# Side-chain replacements in a nanobody against a Streptomyces monooxygenase

The target was a monooxygenase from Streptomyces, possibly a single domain of the full protein.

Target sequence: MIVMVNTFTLRPDTTAEQFEALFDKVSDLALDHPGYIDHTFVRDQGDPTRYFNVARWENGEEYQNFMKMDAHTAFFPEVIAITEVRPALYEVELEFDESAA

Starting nanobody sequence: QVQLQESGGGLVQPGGSLRLSCAASGSIDNIRVMGWYRQDPGKGRELVALITSGDITSYAGSVKGRFTISRDNAKNTVYLEMSSLKPEDTAVYYCNAVQRPTRRTREKFWGQGTQVTVSS

The target's site combined helix residues D24, K25, D28, L29, L31, D70, A71 and F75, loop residues D32, H33, P34, Y36 and M69, and strand residue H39. Initially, binder R103, R32, K108 and K64 formed salt bridges with target D24, D28, D32 and D70, respectively. Numbering is sequential along each chain, without an antibody scheme.

All structures were predicted, and all outcomes came from a model scoring those interfaces, not from measurement.

## G35D and L50F

Combining G35D in CDR1 with L50F in CDR2 gave a variant far inferior to the start by the score. Binder G35 had grazed target D32, and binder L50 had grazed target L29 and M69. The variant could not be placed confidently. An acid beside target D32 may have been repelled, or the phenylalanine may have been too bulky.

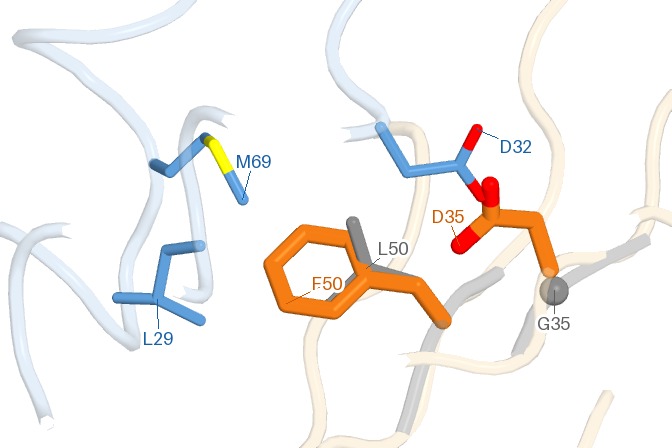
L50F and G35D overlaid on the earlier pose near target L29, D32 and M69, with old side chains gray, new ones orange and target residues blue. Each close-up shows one of several predicted models, with close polar atoms joined by dashes; the description keeps to bonds found in a majority of the models.

## R32Y and I56F

The score fell sharply with R32Y in CDR1 and I56F in CDR2. Binder R32 had lain against target D28 and L31, forming a salt bridge with D28, while binder I56 had touched target F75. No reliable pose emerged. Tyrosine cannot supply arginine's charge, a plausible cost beside an aspartate.

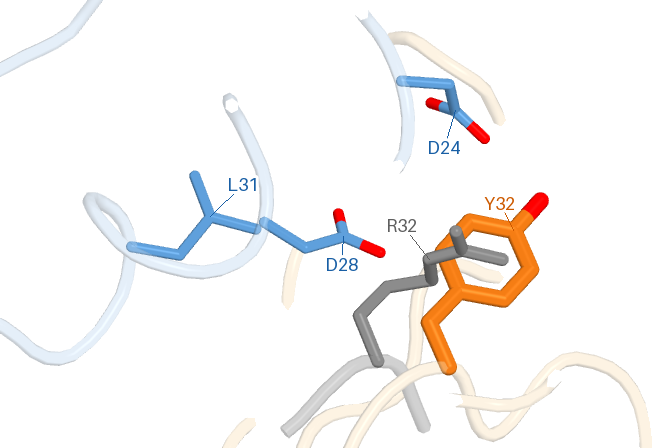
R32Y with target D24, D28 and L31.

## G35H and T52R

The variant carrying G35H and, in CDR2, T52R was also far inferior by the score. Binder G35 had sat at the edge of target D32, and binder T52 against target D28. The binding arrangement became uncertain. Although arginine can pair with aspartate, both replacements added bulk, so crowding was a possible cause.

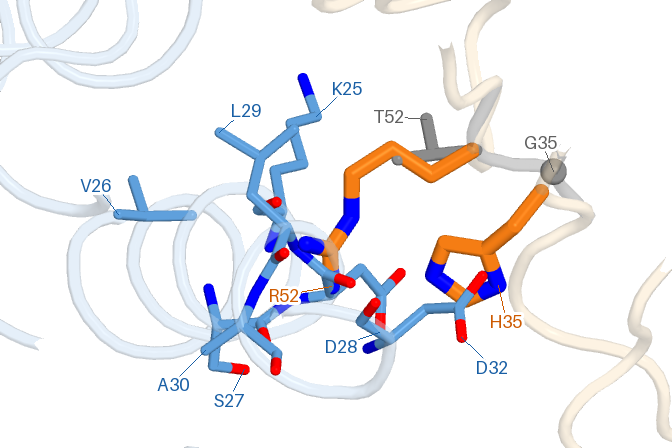
T52R and G35H superimposed on the earlier pose, beside target K25 through A30 and D32.

## R32E and S58D

R32E with the CDR2 replacement S58D scored far below the start. Binder R32 had been paired with target D28, and binder S58 had only brushed target M69 and A71. The model found no dependable placement. Two new acids, one replacing a salt-bridging arginine, probably suited this acidic surface poorly.

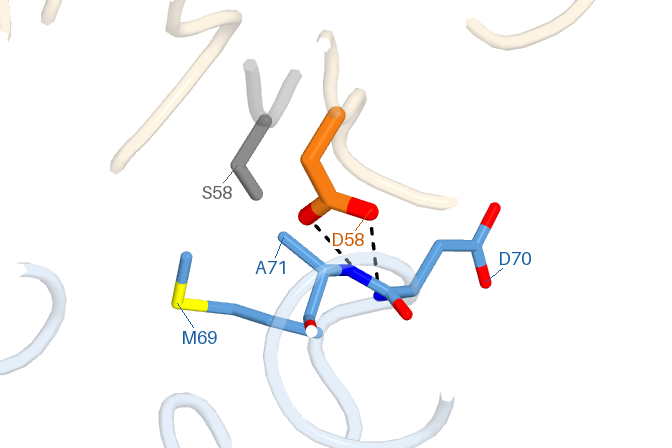
S58D with target M69, D70 and A71.

## V98Y and R106M

Two CDR3 replacements, V98Y and R106M, proved far inferior by the score. Binder V98 had rested on target L31 and D32. Binder R106 had hydrogen-bonded to the target's L31 backbone and touched its Y36. Without a trustworthy pose, the cause stayed open, though tyrosine may have overfilled the valine's space.

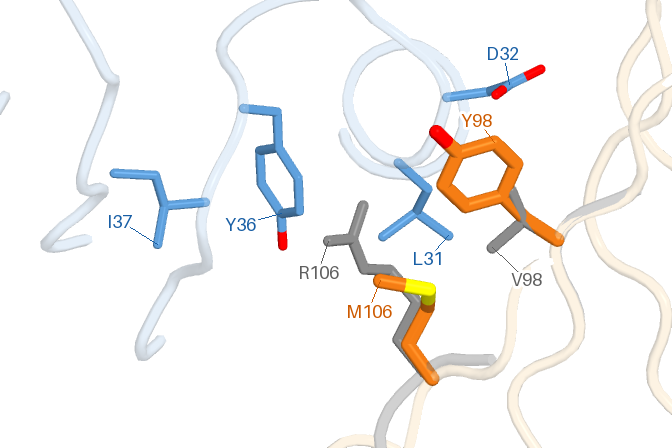
V98Y and R106M laid onto the earlier pose, near target L31, D32, Y36 and I37.

## R32E and I56E

Pairing R32E with I56E brought another large drop in the score, and the pose was again uncertain. The replacements put one acid where the binder had paired with target D28 and another where it had nonpolar contact with target F75. Either mismatch could have been costly.

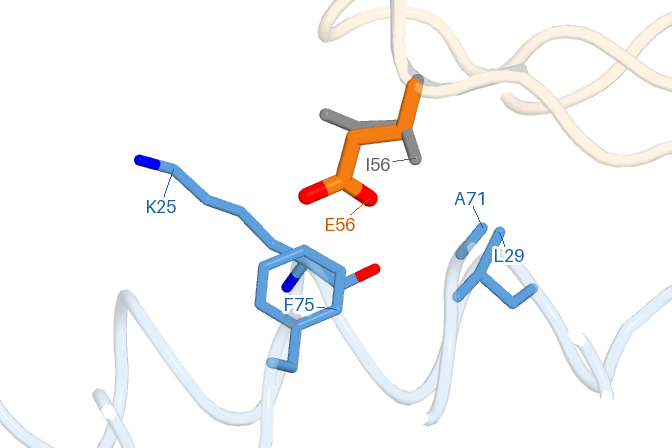
I56E overlaid on the earlier pose, with target K25, L29, A71 and F75.

## M34V and R106L

M34V in CDR1 together with R106L was about level with the start by the score and was not kept. Binder residue 34 grazed target D32 before and after. Binder L106 rested on target L31, giving up the arginine's backbone hydrogen bond and its contact with target Y36.

Binder K108 took over bonding to the target's L31 backbone, but it lost its salt bridge to target D32, and binder N96 lost its hydrogen bond there. Gains and losses apparently balanced.

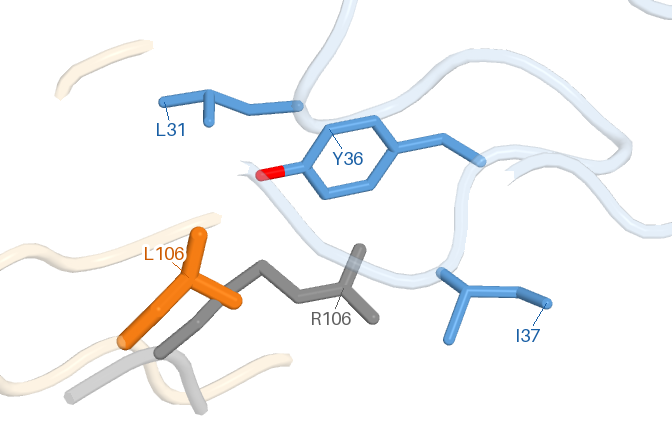
R106L with target L31, Y36 and I37.

## L50E and S58R

By the score, L50E with S58R was far inferior. Binder L50 had lightly touched target L29 and M69, and binder S58 had lightly touched target M69 and A71. No convincing pose remained. Placing charges against these nonpolar residues may have cost them water without supplying a partner.

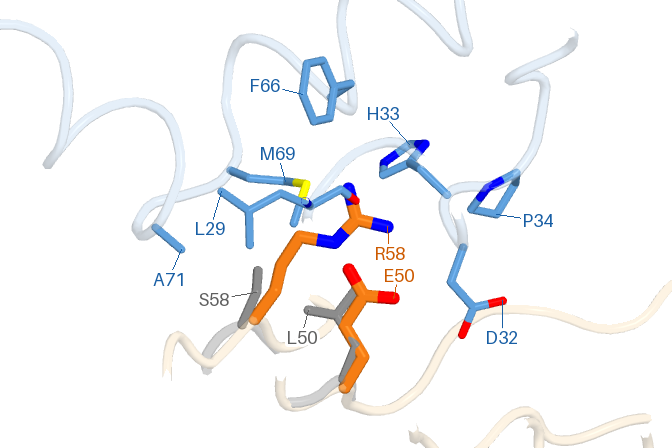
S58R and L50E superimposed on the earlier pose, among target L29, D32, H33, P34, F66, M69 and A71.

## R32P and S53I

R32P with S53I in CDR2 was inferior by the score. Binder P32 still touched target D28 but lost the salt bridge and the contact with target L31. Binder S53 had grazed target D28, whereas I53 found no lasting partner.

Binder K108 gained packing against target D32, while binder R106 lost its bond to the target's L31 backbone. The missing charge pair was a likely contributor.

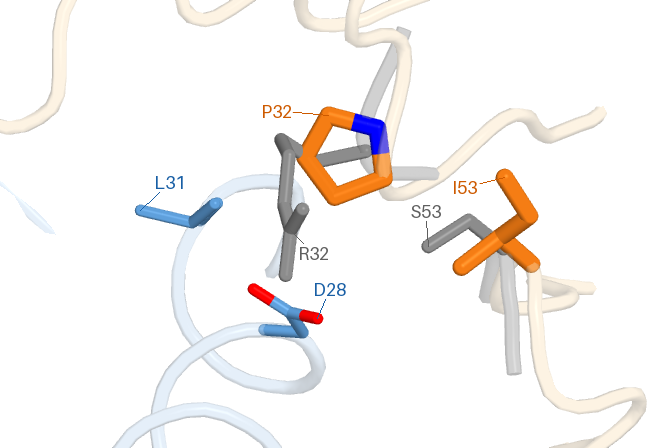
R32P and S53I with target D28 and L31.

## R100G and R103Q

The CDR3 pair R100G and R103Q also came out inferior by the score. Binder residue 100 lost contact with target L31. Binder Q103 exchanged the salt bridge to target D24 for packing and hydrogen bonds with target H39.

Binder R32 picked up target D24, and binder K64 pressed against target D70. However, binder Y37 left target P34 and binder R106 lost its bond to the target's L31 backbone. The new contacts apparently did not compensate.

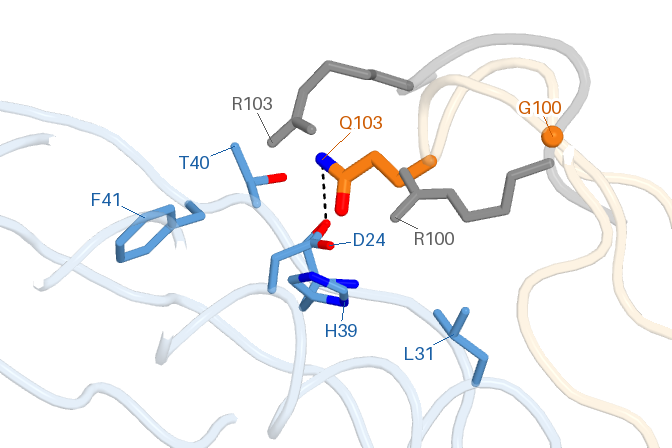
R103Q and R100G with target D24, L31, H39, T40 and F41.

## S58A and T102N

S58A with T102N in CDR3 was superior by the score, and both were carried forward in the best design so far. Binder A58 settled against target M69, which the serine had only brushed. Binder residue 102 made no stable target contact in either form.

A small nonpolar group suits methionine, which might also explain the poor results with aspartate and arginine at binder position 58. Still, no variant separated S58A from T102N.

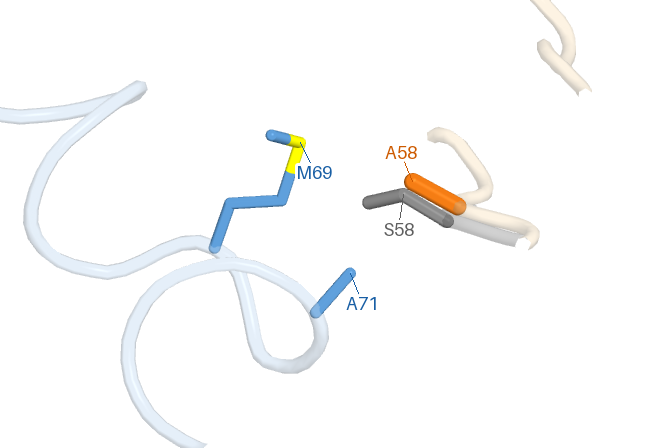
S58A with target M69 and A71.

## L50P and T52A

Adding L50P and T52A made the design inferior by the score to the best design so far. Binder L50 had skimmed target L29 and D32, whereas P50 lay against target M69. Binder T52 had fitted against target D28 and L29, which alanine hardly reached. Binder K64 gained packing on target D70. Weaker contact with the helix, or backbone strain from proline, may have outweighed the gains.

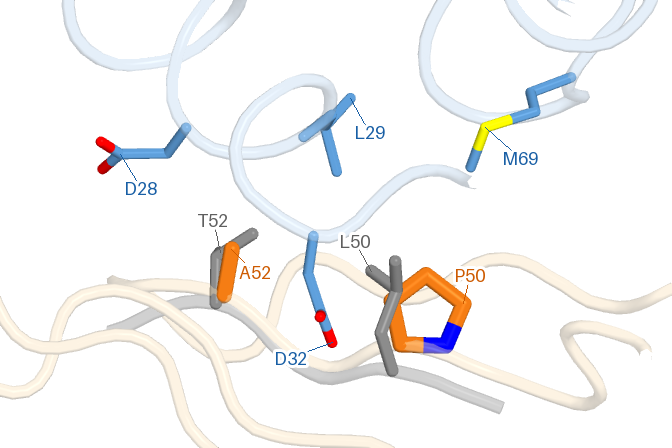
T52A and L50P with target D28, L29, D32 and M69.

## G35P and R100S

G35P with R100S was likewise inferior by the score. Binder P35 and K108 packed against target D32, but binder V33 lost its contact there. Binder S100 no longer held target L31, suggesting that serine was too short to stand in for arginine.

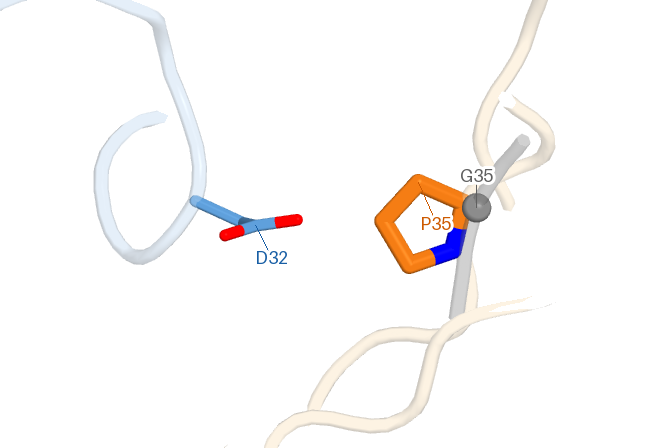
G35P with target D32.

## G35Q and R103K

The score rated G35Q with R103K far inferior to the best design so far. Binder Q35 packed against and hydrogen-bonded to target D32, while binder K103 kept its charge but lost the salt bridge to target D24.

Binder R32 gained a bridge to target D24, and binder Y37 a hydrogen bond to target D32. Binder V33 moved from target D32 to D28, and binder L47 and A58 lost target P34 and M69, respectively. Accommodating the glutamine may have displaced this surrounding packing.

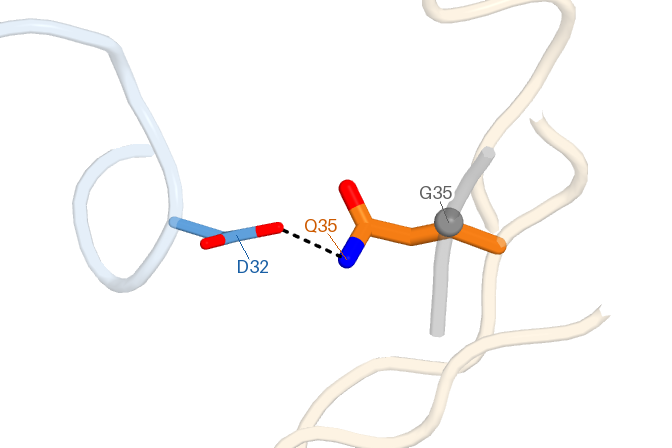
G35Q with target D32.

## G54H and R106L

G54H in CDR2 with R106L was superior by the score, and this variant became the best design so far. Binder H54 reached target K25, where glycine had made no steady contact. Binder L106 lay against target L31, a natural nonpolar match, replacing the arginine's contact with target Y36 and its bonds to the target's L31 and I37 backbone.

Binder R32 gained a bridge to target D24 as binder R103 lost one. Binder L50 packed against target D32, and binder K108 bonded to the target's L31 backbone, while binder R100 left L31. R106L had been neutral alongside M34V, which hinted that H54 mattered, but the backgrounds differed too.

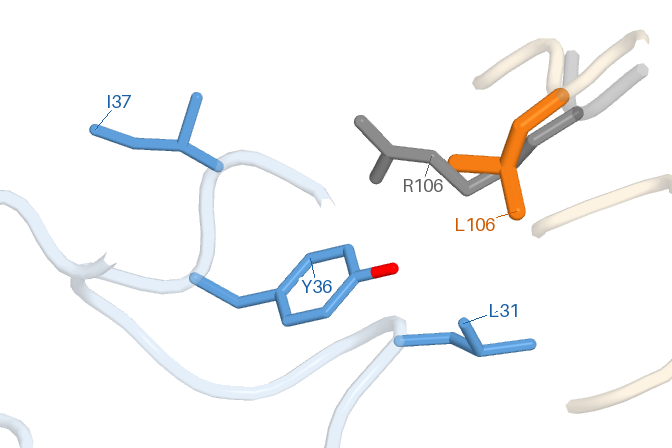
R106L with target L31, Y36 and I37.

## L50E and V98L

L50E with V98L was far inferior by the score to the best design so far. Binder E50 placed a negative charge near target D32, where leucine had packed, making repulsion a likely cause. Binder L98 retained the valine's contacts with target L31 and D32.

Binder Y37 and K108 gained polar bonds to target D32, and binder I56 reached target K25. However, binder V33, L47 and T52 lost contact with target D32, P34 and L29, respectively.

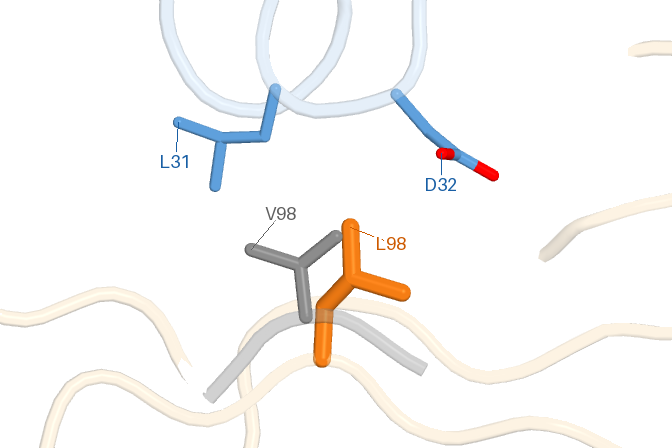
V98L with target L31 and D32.

## The final design and what the target favors

The best design overall carried G54H, S58A, T102N and R106L. It was far superior to the start by the score, with a confidently predicted interface.

Final nanobody sequence: QVQLQESGGGLVQPGGSLRLSCAASGSIDNIRVMGWYRQDPGKGRELVALITSHDITAYAGSVKGRFTISRDNAKNTVYLEMSSLKPEDTAVYYCNAVQRPNRRTLEKFWGQGTQVTVSS

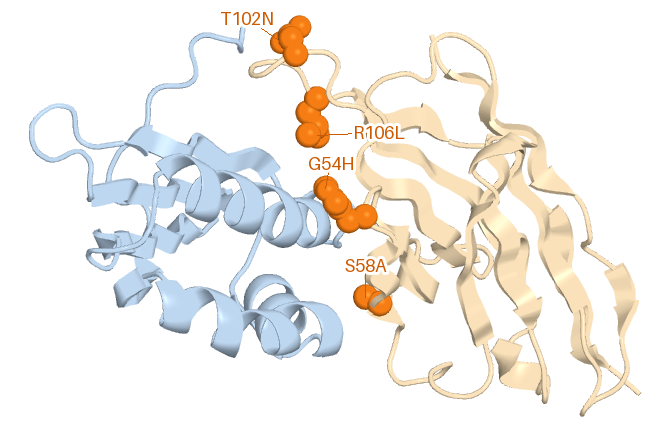
The final complex, with the target pale blue, the binder pale orange and side chains that differ from the start as orange spheres.

The predictions favored positive side chains facing the target's exposed acids. In the final model, binder R32 paired with target D24 and D28, binder R100 with D24, and binder K64 with D70. Target D32 was surrounded by binder V33, L50 and V98, with hydrogen bonds from binder N96 and, to its backbone, binder Y37.

Nonpolar patches were matched by modest nonpolar side chains: binder V98 and L106 on target L31, binder L47 on P34, binder I56 on F75 and binder A58 on M69. Binder T52 and H54 covered the helix at target D28, L29 and K25, and binder K108 bonded to the target's L31 backbone.

Because replacements came in pairs, individual preferences remained inferences. The predictions favored keeping binder G35, R32, L50, T52 and R100. They argued against acids facing target D28 or D32, charges beside target M69 or F75, and added bulk at binder positions 35, 52 and 98.